The target was cytidine deaminase.

Target sequence: MDKRELMIVAEKAKEMAYAPYSNFKVGAALLAKDGVVFTGCNVENASYGATCCAERVAIFKAVSDGYKDFEAIAISGGKKFTYPCGICRQVLVEFNPDMRVIIGESNGELKEYKASELLPEFFGPKELK

Starting minibinder sequence: MTEEEREIYRRLLREFGVHHLNPTIPSYAVMHILDQKHDNGEITEEQFDRYFDIANKANAEYF

Predicted complex (target, then binder):
């Protein structure tokens, strides 16, 4: 499955989001190495620490079904590129630092990163000497 | 985020009425409102790009 097809799956997955507090729906499509795709969407909670991002929903479903080797994840959010949150970045690199992370805009543009490239900004390791 | 970007983000939270959405959802709420304001012509393309980027940076700091 190519990255554009994976993004279409992520875009459809966002339709199921439960986001009454932010009103911002996000979908994710996770590609395992054997070609199986797992979807996720954000599921918000009134206790905001209990909120689960689309990326984590997809990964946790896959792991609970016995899949641990992931090639790529597509993430569909708003009109502009929507990047993973800090928690989700840590979760992605846990499974594959070389995982392809695909994000898109409503105009059809895609960007691709390795999961390791999306290090949290406040960890700026070059500035910690 | 730079300190200037943090101040902009705090201002967006207050102006959008979402400064009480602590701790994990406020960046998504900002993104939603920015999409709406852009659709309605209330902000320029340059403002939309800058503010959405700041919201992405705030989201990246969430742990």
């Amino acid at each position: 499955m190519d990255k554009r097809e994976l993004m279409i799956v992520a875009e459809k997955a966002k339709e199921m989001a439960y986001a009454p507090y932010s009103n911002f729906k996000v979908g994710a499509a996770l590609l395992a190495k054997d070609g199986v795709v797992f979807t996720g969407c954000n599921v918000e909670n009134a206790s905001y620490g209990a909120t689960c991002c689309a990326e984590r929903v997809a990964i946790f479903k896959a792991v609970s079904d016995g899949y641990k080797d992931f090639e790529a994840i597509a993430i569909s959010g708003g009109k502009k590129f929507t990047y993973p949150c800090g928690i989700c970045r840590q979760v992605l690199v846990e499974f594959n630092p070389d995982m392809r992370v695909i994000i898109g805009e409503s105009n059809g543009e895609l960007k691709e990163y390795k999961a390791s490239e999306l290090l949290p900004e406040f960890f700026g390791p070059k500035e910690l000497k | 985020m730079t300190e200037e970007e943090r101040e902009i983000y705090r201002r967006l939270l207050r102006e959008f009425g979402v400064h009480h959405l602590n701790p994990t959802i406020p960046s998504y709420a900002v993104m939603h409102i920015l999409d709406q304001k852009h659709d309605n012509g209330e902000i320029t393309e340059e403002q939309f790009d800058r503010y959405f980027d700041i919201a992405n940076k705030a989201n990246a700091e969430y742990f």

All structures and outcomes described here are computational predictions, and none has been tested experimentally.

The first trial, D35S/D39N in helix 2 of the binder, lowered predicted affinity. Both aspartates had engaged target K79: D35 lay against it and hydrogen-bonded to its backbone, while D39 formed a salt bridge. S35 made no consistent contact, and N39 offered only a neutral hydrogen bond. Removing the negative charges around this lysine probably caused the loss, although the two mutations were not separated. The starting design remained the current lead.

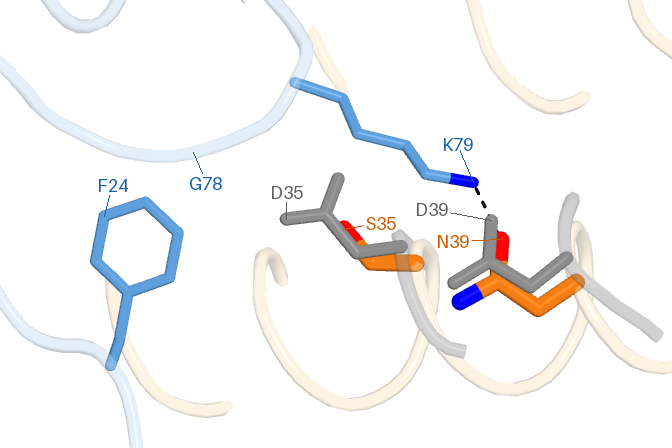
D35S/D39N beside target F24, G78 and K79, with old side chains in gray, new ones in orange and target residues in blue. Here and below, any dashes link polar atoms that lie close in one sampled model; the text follows the consensus of the predictions, so the two can differ.

With I25K/N56V, the modelled interaction became weaker. Binder I25, in helix 2, had nestled against target Y21, S22 and E44, whereas the flexible, charged lysine found no stable partner. In helix 3, V56 still touched target Y83 but lacked the amide with which asparagine had hydrogen-bonded to the backbone of target F81 and Y83. Either loss could have contributed, and neither mutation was kept.

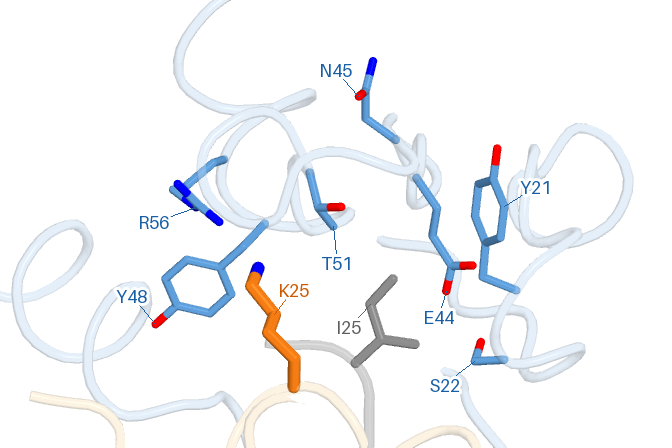
I25K near target Y21, S22 and E44.

H32V, in helix 2, gave much lower predicted affinity and was discarded. The histidine had rested against target N23 and F24 and formed a hydrogen bond with the N23 backbone. The valine variant could not be placed on the target with confidence. A short, branched hydrocarbon supplies neither a flat ring nor a polar group, which suggested that this site depended on one or both.

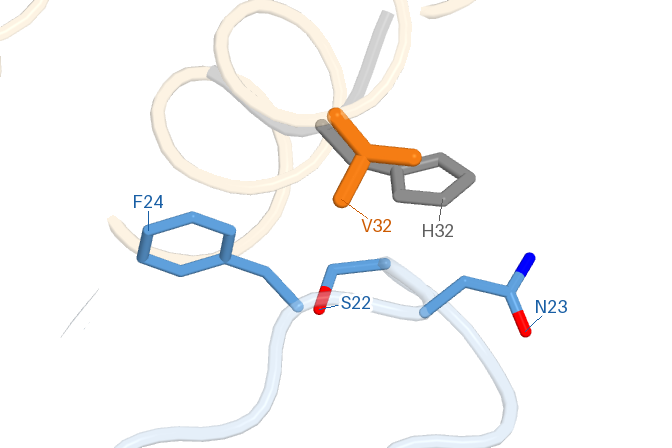
H32V with target S22, N23 and F24.

F52Y, in helix 3, raised predicted affinity. The phenylalanine had lain against target F24 and K80. Tyrosine gave up the F24 contact, kept the one with K80 and added a hydrogen bond to the backbone of target K79. Its hydroxyl probably explained the gain by reaching a polar partner while the ring continued to provide packing. This variant became the current lead.

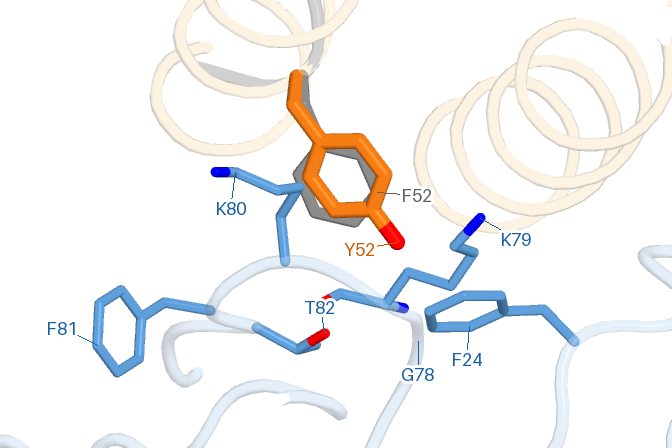
F52Y among target F24, K79 and K80.

The loop mutation L21P left predicted affinity essentially unchanged. Binder L21 had only grazed target Y21, and proline settled against target Y48 instead. Proline rings often sit well on aromatic side chains, but this contact brought no evident net benefit, and the current lead was retained.

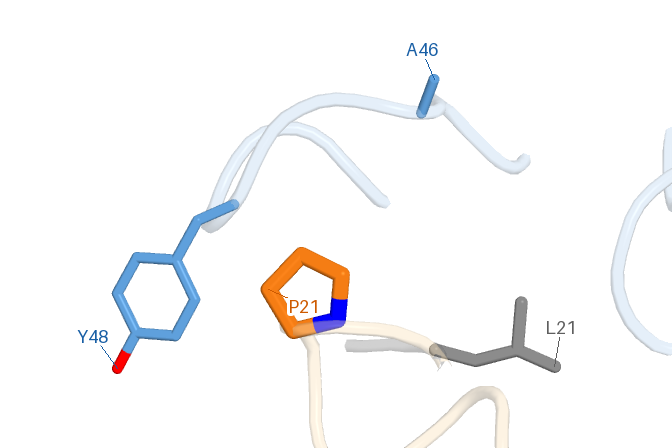
L21P near target A46 and Y48, with the old binder superimposed on the new pose.

D35Q weakened the modelled interaction and was not adopted. Glutamine reproduced the aspartate's packing and backbone hydrogen bond with target K79, but its neighbors fared worse: binder H38 and Y52 lost their hydrogen bonds to that lysine, and binder F48 no longer lay against it. New contacts from Y52 to target T82 and from L21 to target Y48 did not compensate. Together with the first trial, this suggested that a short, acidic side chain at position 35 best supported the cluster around the lysine.

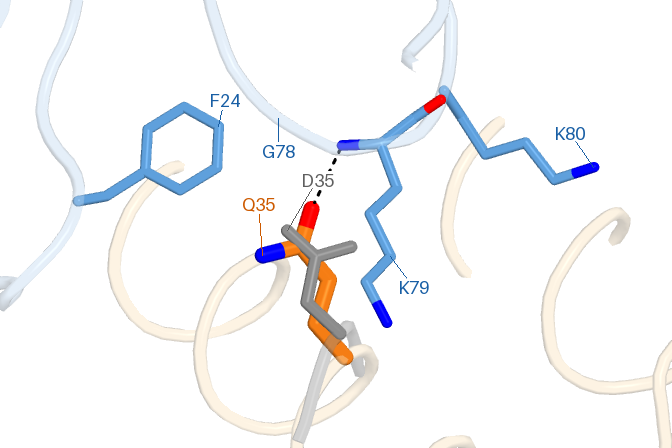
D35Q beside target G78, K79 and K80.

After Y62F, in the binder's C-terminal loop, the modelled interaction was about as strong as before. Both rings contacted target C85 and I87, and the main-chain hydrogen bonds to target G86 and I87 persisted. The hydroxyl thus appeared dispensable here, unlike that at position 52. The current lead kept its tyrosine.

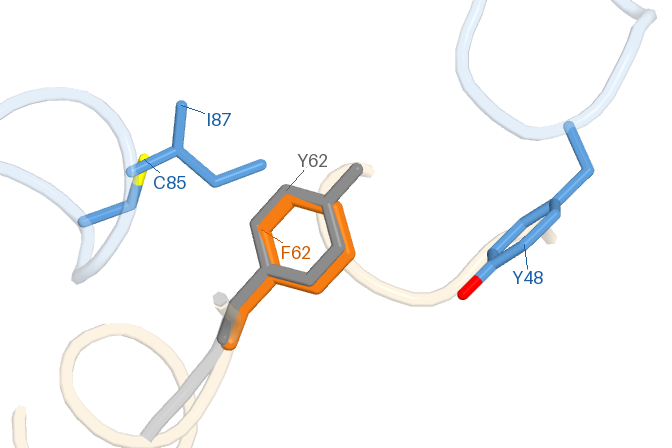
Y62F with target Y48, C85 and I87.

T24M/D39W/Y52D sharply lowered predicted affinity. In helix 2, T24 had only brushed target C53, while the longer methionine reached target T51, C53 and C85. However, W39 replaced the salt bridge to target K79 with a marginal contact, and D52 lost the hydrogen bond to that lysine's backbone, though it still touched target K80. These losses plausibly outweighed the extra packing, but no single mutation could be blamed. All three were dropped.

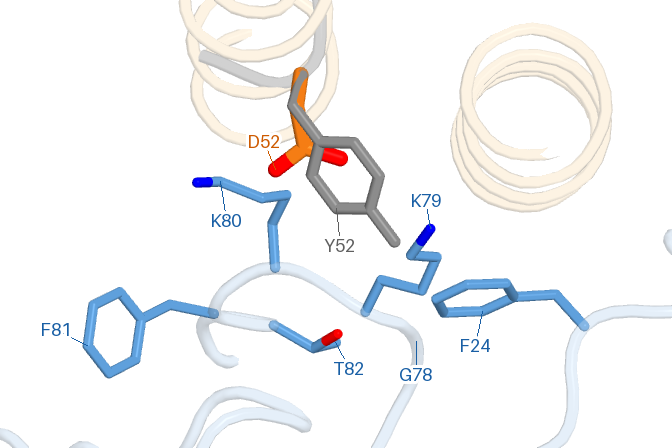
Y52D among target F24, K79 and K80.

Combining L21P/F63R made no appreciable difference to predicted affinity. P21 again met target Y48. At the binder's C terminus, arginine preserved the contact with target G86 and exchanged hydrophobic packing against target L119 for a hydrogen bond to target Q90. Binder H20 gained contact with target Y21 and hydrogen bonds to the backbone of target N45 and A46, while binder N59 lost its bond to the backbone of target Y83. The changes apparently balanced, and the current lead stood.

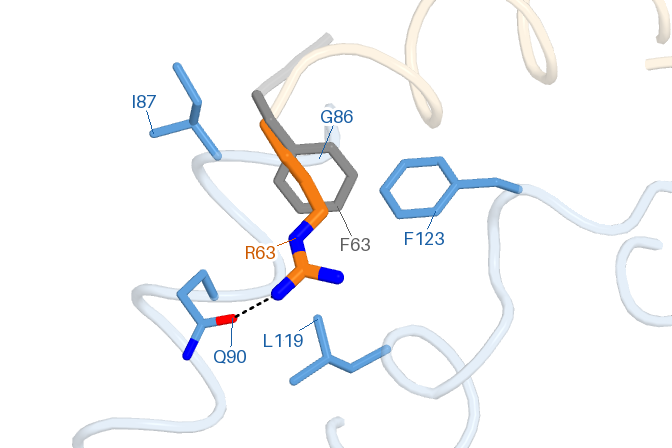
F63R near target G86, Q90 and L119.

Predicted affinity fell with Y28Q, in helix 2. The tyrosine had spanned target F24 and V26, whereas glutamine touched only F24. This hydrophobic patch probably suited a broad aromatic ring better than a slender polar side chain, and Y28 was retained.

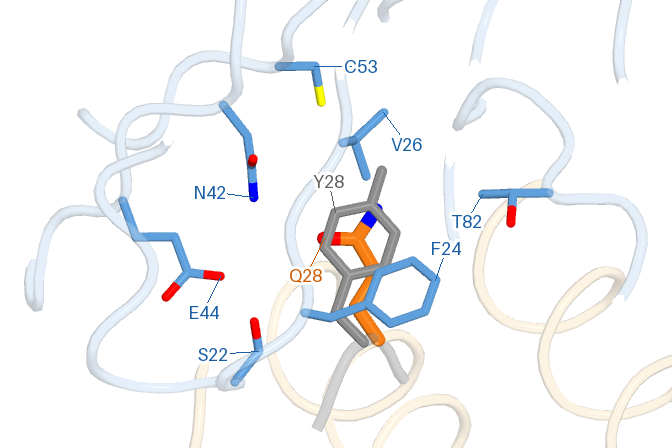
Y28Q facing target F24 and V26.

Y28T/Y52E made the modelled interaction far weaker and was rejected. No reliable arrangement of the complex emerged, so the new side chains had no interpretable contacts. The mutations removed both the ring that covered target F24 and V26 and the tyrosine that engaged target K79 and K80. The result was consistent with a preference for aromatic residues at both positions, without showing which mattered more.

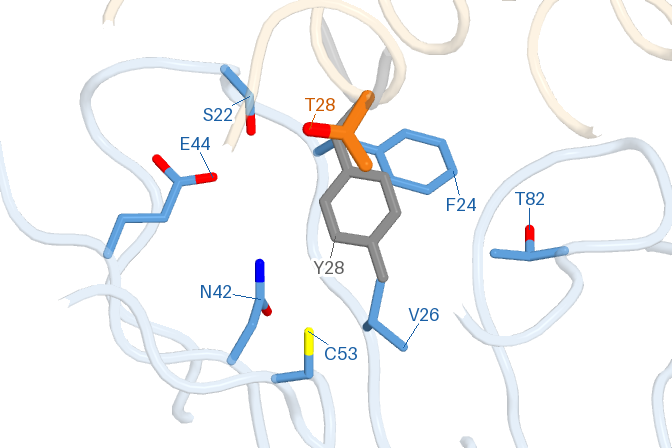
Y28T with target F24, V26 and surrounding residues.

L21P/N22D/F63R strengthened the modelled interaction, and all three mutations entered the current lead. Because L21P/F63R had been neutral, the comparison pointed to the loop mutation N22D, at least in this combination. The contacts did not explain the gain. Binder N22 had lain against target Y48, whereas D22 only skimmed target Y48 and G49, and P21 made just a light contact with Y48. R63 rested against target G86, Q90 and F123, and binder N59 again lost its hydrogen bond to target Y83.

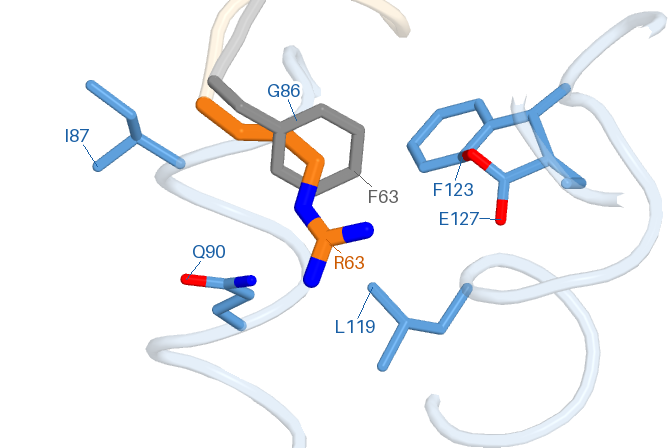
F63R among target G86, Q90, L119 and F123.

Predicted affinity held steady with A60S, in helix 3. Alanine had made only glancing contacts with target C85, G86, R89 and F123, and serine was similarly peripheral to target P84, C85, G86 and R89. The added hydroxyl formed no hydrogen bond with the target, and the mutation was not carried forward.

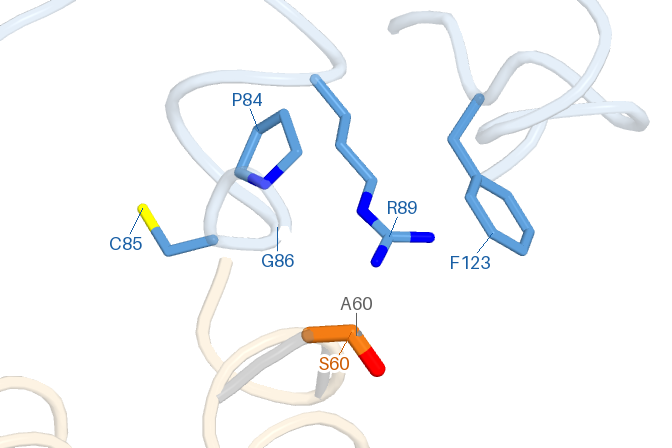
A60S near target P84, C85, G86 and R89.

T24V/H38D, both in helix 2, gave higher predicted affinity. Threonine had been at the edge of contact with target C53 and C85, while the similarly sized but nonpolar valine fitted against target T51. Binder I25 also gained packing with T51, and binder D22 formed a hydrogen bond to it. Further along the helix, D38 replaced histidine's hydrogen bond to target K79 with a salt bridge, joining binder D35 and D39 around the lysine. Closer packing, better charge pairing or both could have produced the gain. The pair was incorporated into the current lead.

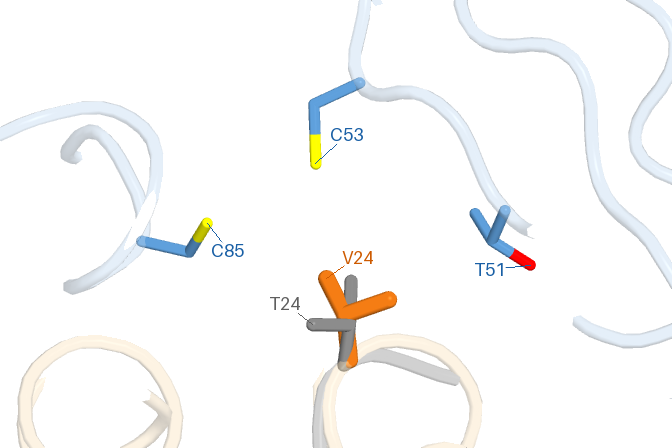
T24V beside target T51, C53 and C85.

The helix 3 pair D49E/N59H left the strength of the modelled interaction about the same. Glutamate maintained the salt bridge to target K80, suggesting that either acid could serve there. H59 still lay against target C85 and gained a hydrogen bond to its backbone, while the main-chain bond to target G86 passed from binder position 59 to A60. Binder Y62 also picked up contact with C85. These looked like roughly equivalent arrangements, and neither mutation was kept.

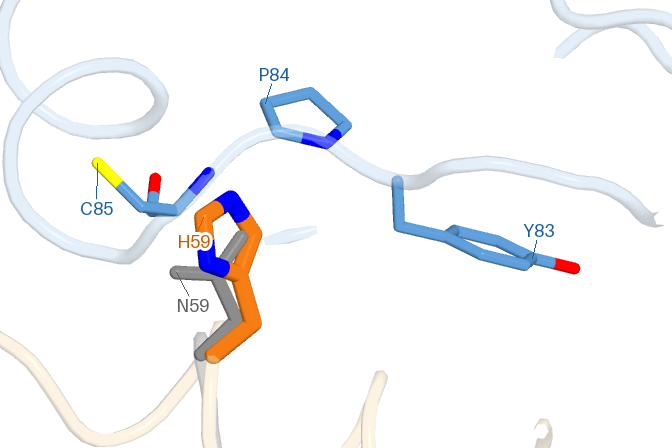
N59H with target Y83, P84 and C85.

Predicted affinity was much lower for H20E/Y28L. The binder's loop histidine had contacted target Y21 and A46 and hydrogen-bonded to the backbone of target N45 and A46, but glutamate made no lasting contact. L28, like the earlier glutamine, reached target F24 but not V26, so hydrophobicity alone did not reproduce the ring's coverage. Binder D22 also lost its hydrogen bonds to target G49 and T51, and V24 lost its packing against the latter. New contacts from binder P23 and N59 did not offset these losses, which could not be assigned to one mutation. The current lead was unchanged.

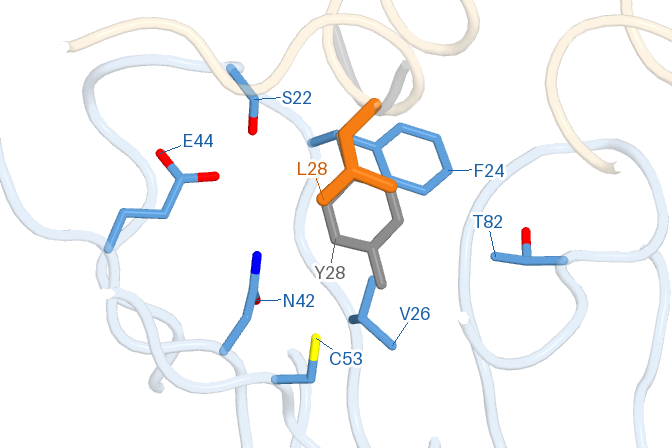
Y28L facing target F24 and V26.

With D38E/Y52P/N56K, the modelled interaction weakened greatly, and the binder's position on the target became uncertain. The original residues had supplied a salt bridge to target K79 and hydrogen bonds to the backbone of target K79, F81 and Y83. Proline may have distorted helix 3, and lysine may have fitted poorly where a short amide had met the target backbone. D38E preserved the charge, but its separate effect was unknown. The variant was discarded.

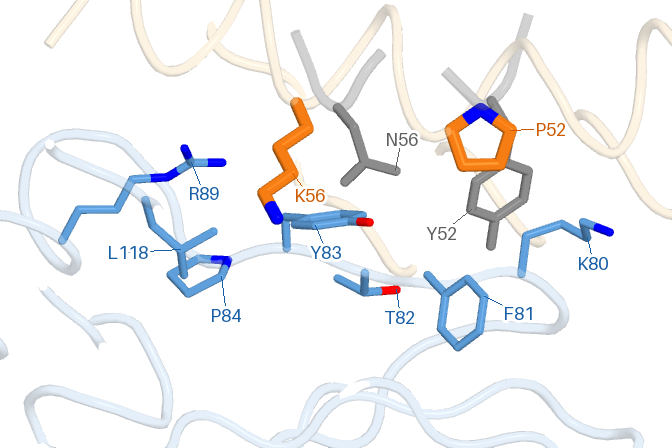
Y52P/N56K near target K80, F81 and Y83, with the variant superimposed on the earlier design's pose.

The best design overall carried L21P/N22D/T24V/H38D/F52Y/F63R. Its predicted affinity was much higher than that of the starting design, and its interface was modelled with confidence.

Final sequence: MTEEEREIYRRLLREFGVHHPDPVIPSYAVMHILDQKDDNGEITEEQFDRYYDIANKANAEYR

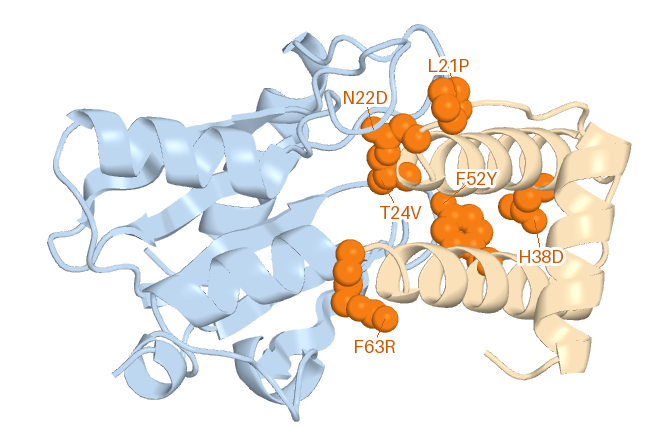
The final complex, with the target in pale blue, the binder in pale orange and side chains that differ from the start as orange spheres.

Overall, the predictions favored a binder that surrounded target K79 with short acidic side chains at positions 35, 38 and 39 and offered target K80 an acid at position 49. Tyrosine was preferred at binder position 52, where it combined packing with a hydrogen bond to the target backbone. Binder Y28 and H32 supplied rings against the patch around target F24, and each single substitution tried there lowered predicted affinity. Evidence from combined mutations also supported nonpolar residues at binder positions 24 and 25 near target T51, aspartate at 22, and H20 and N56 as hydrogen-bond partners for the backbone of target loops. Binder positions 21, 59, 60, 62 and 63 tolerated the substitutions tried.

The predictions disfavored neutralizing the acids around target K79 and replacing the rings at binder positions 28, 32 or 52 with nonaromatic side chains, although the evidence at 52 came only from combined mutations. With the same caution, they argued against a charge at positions 20, 25 or 56 and against proline within helix 3.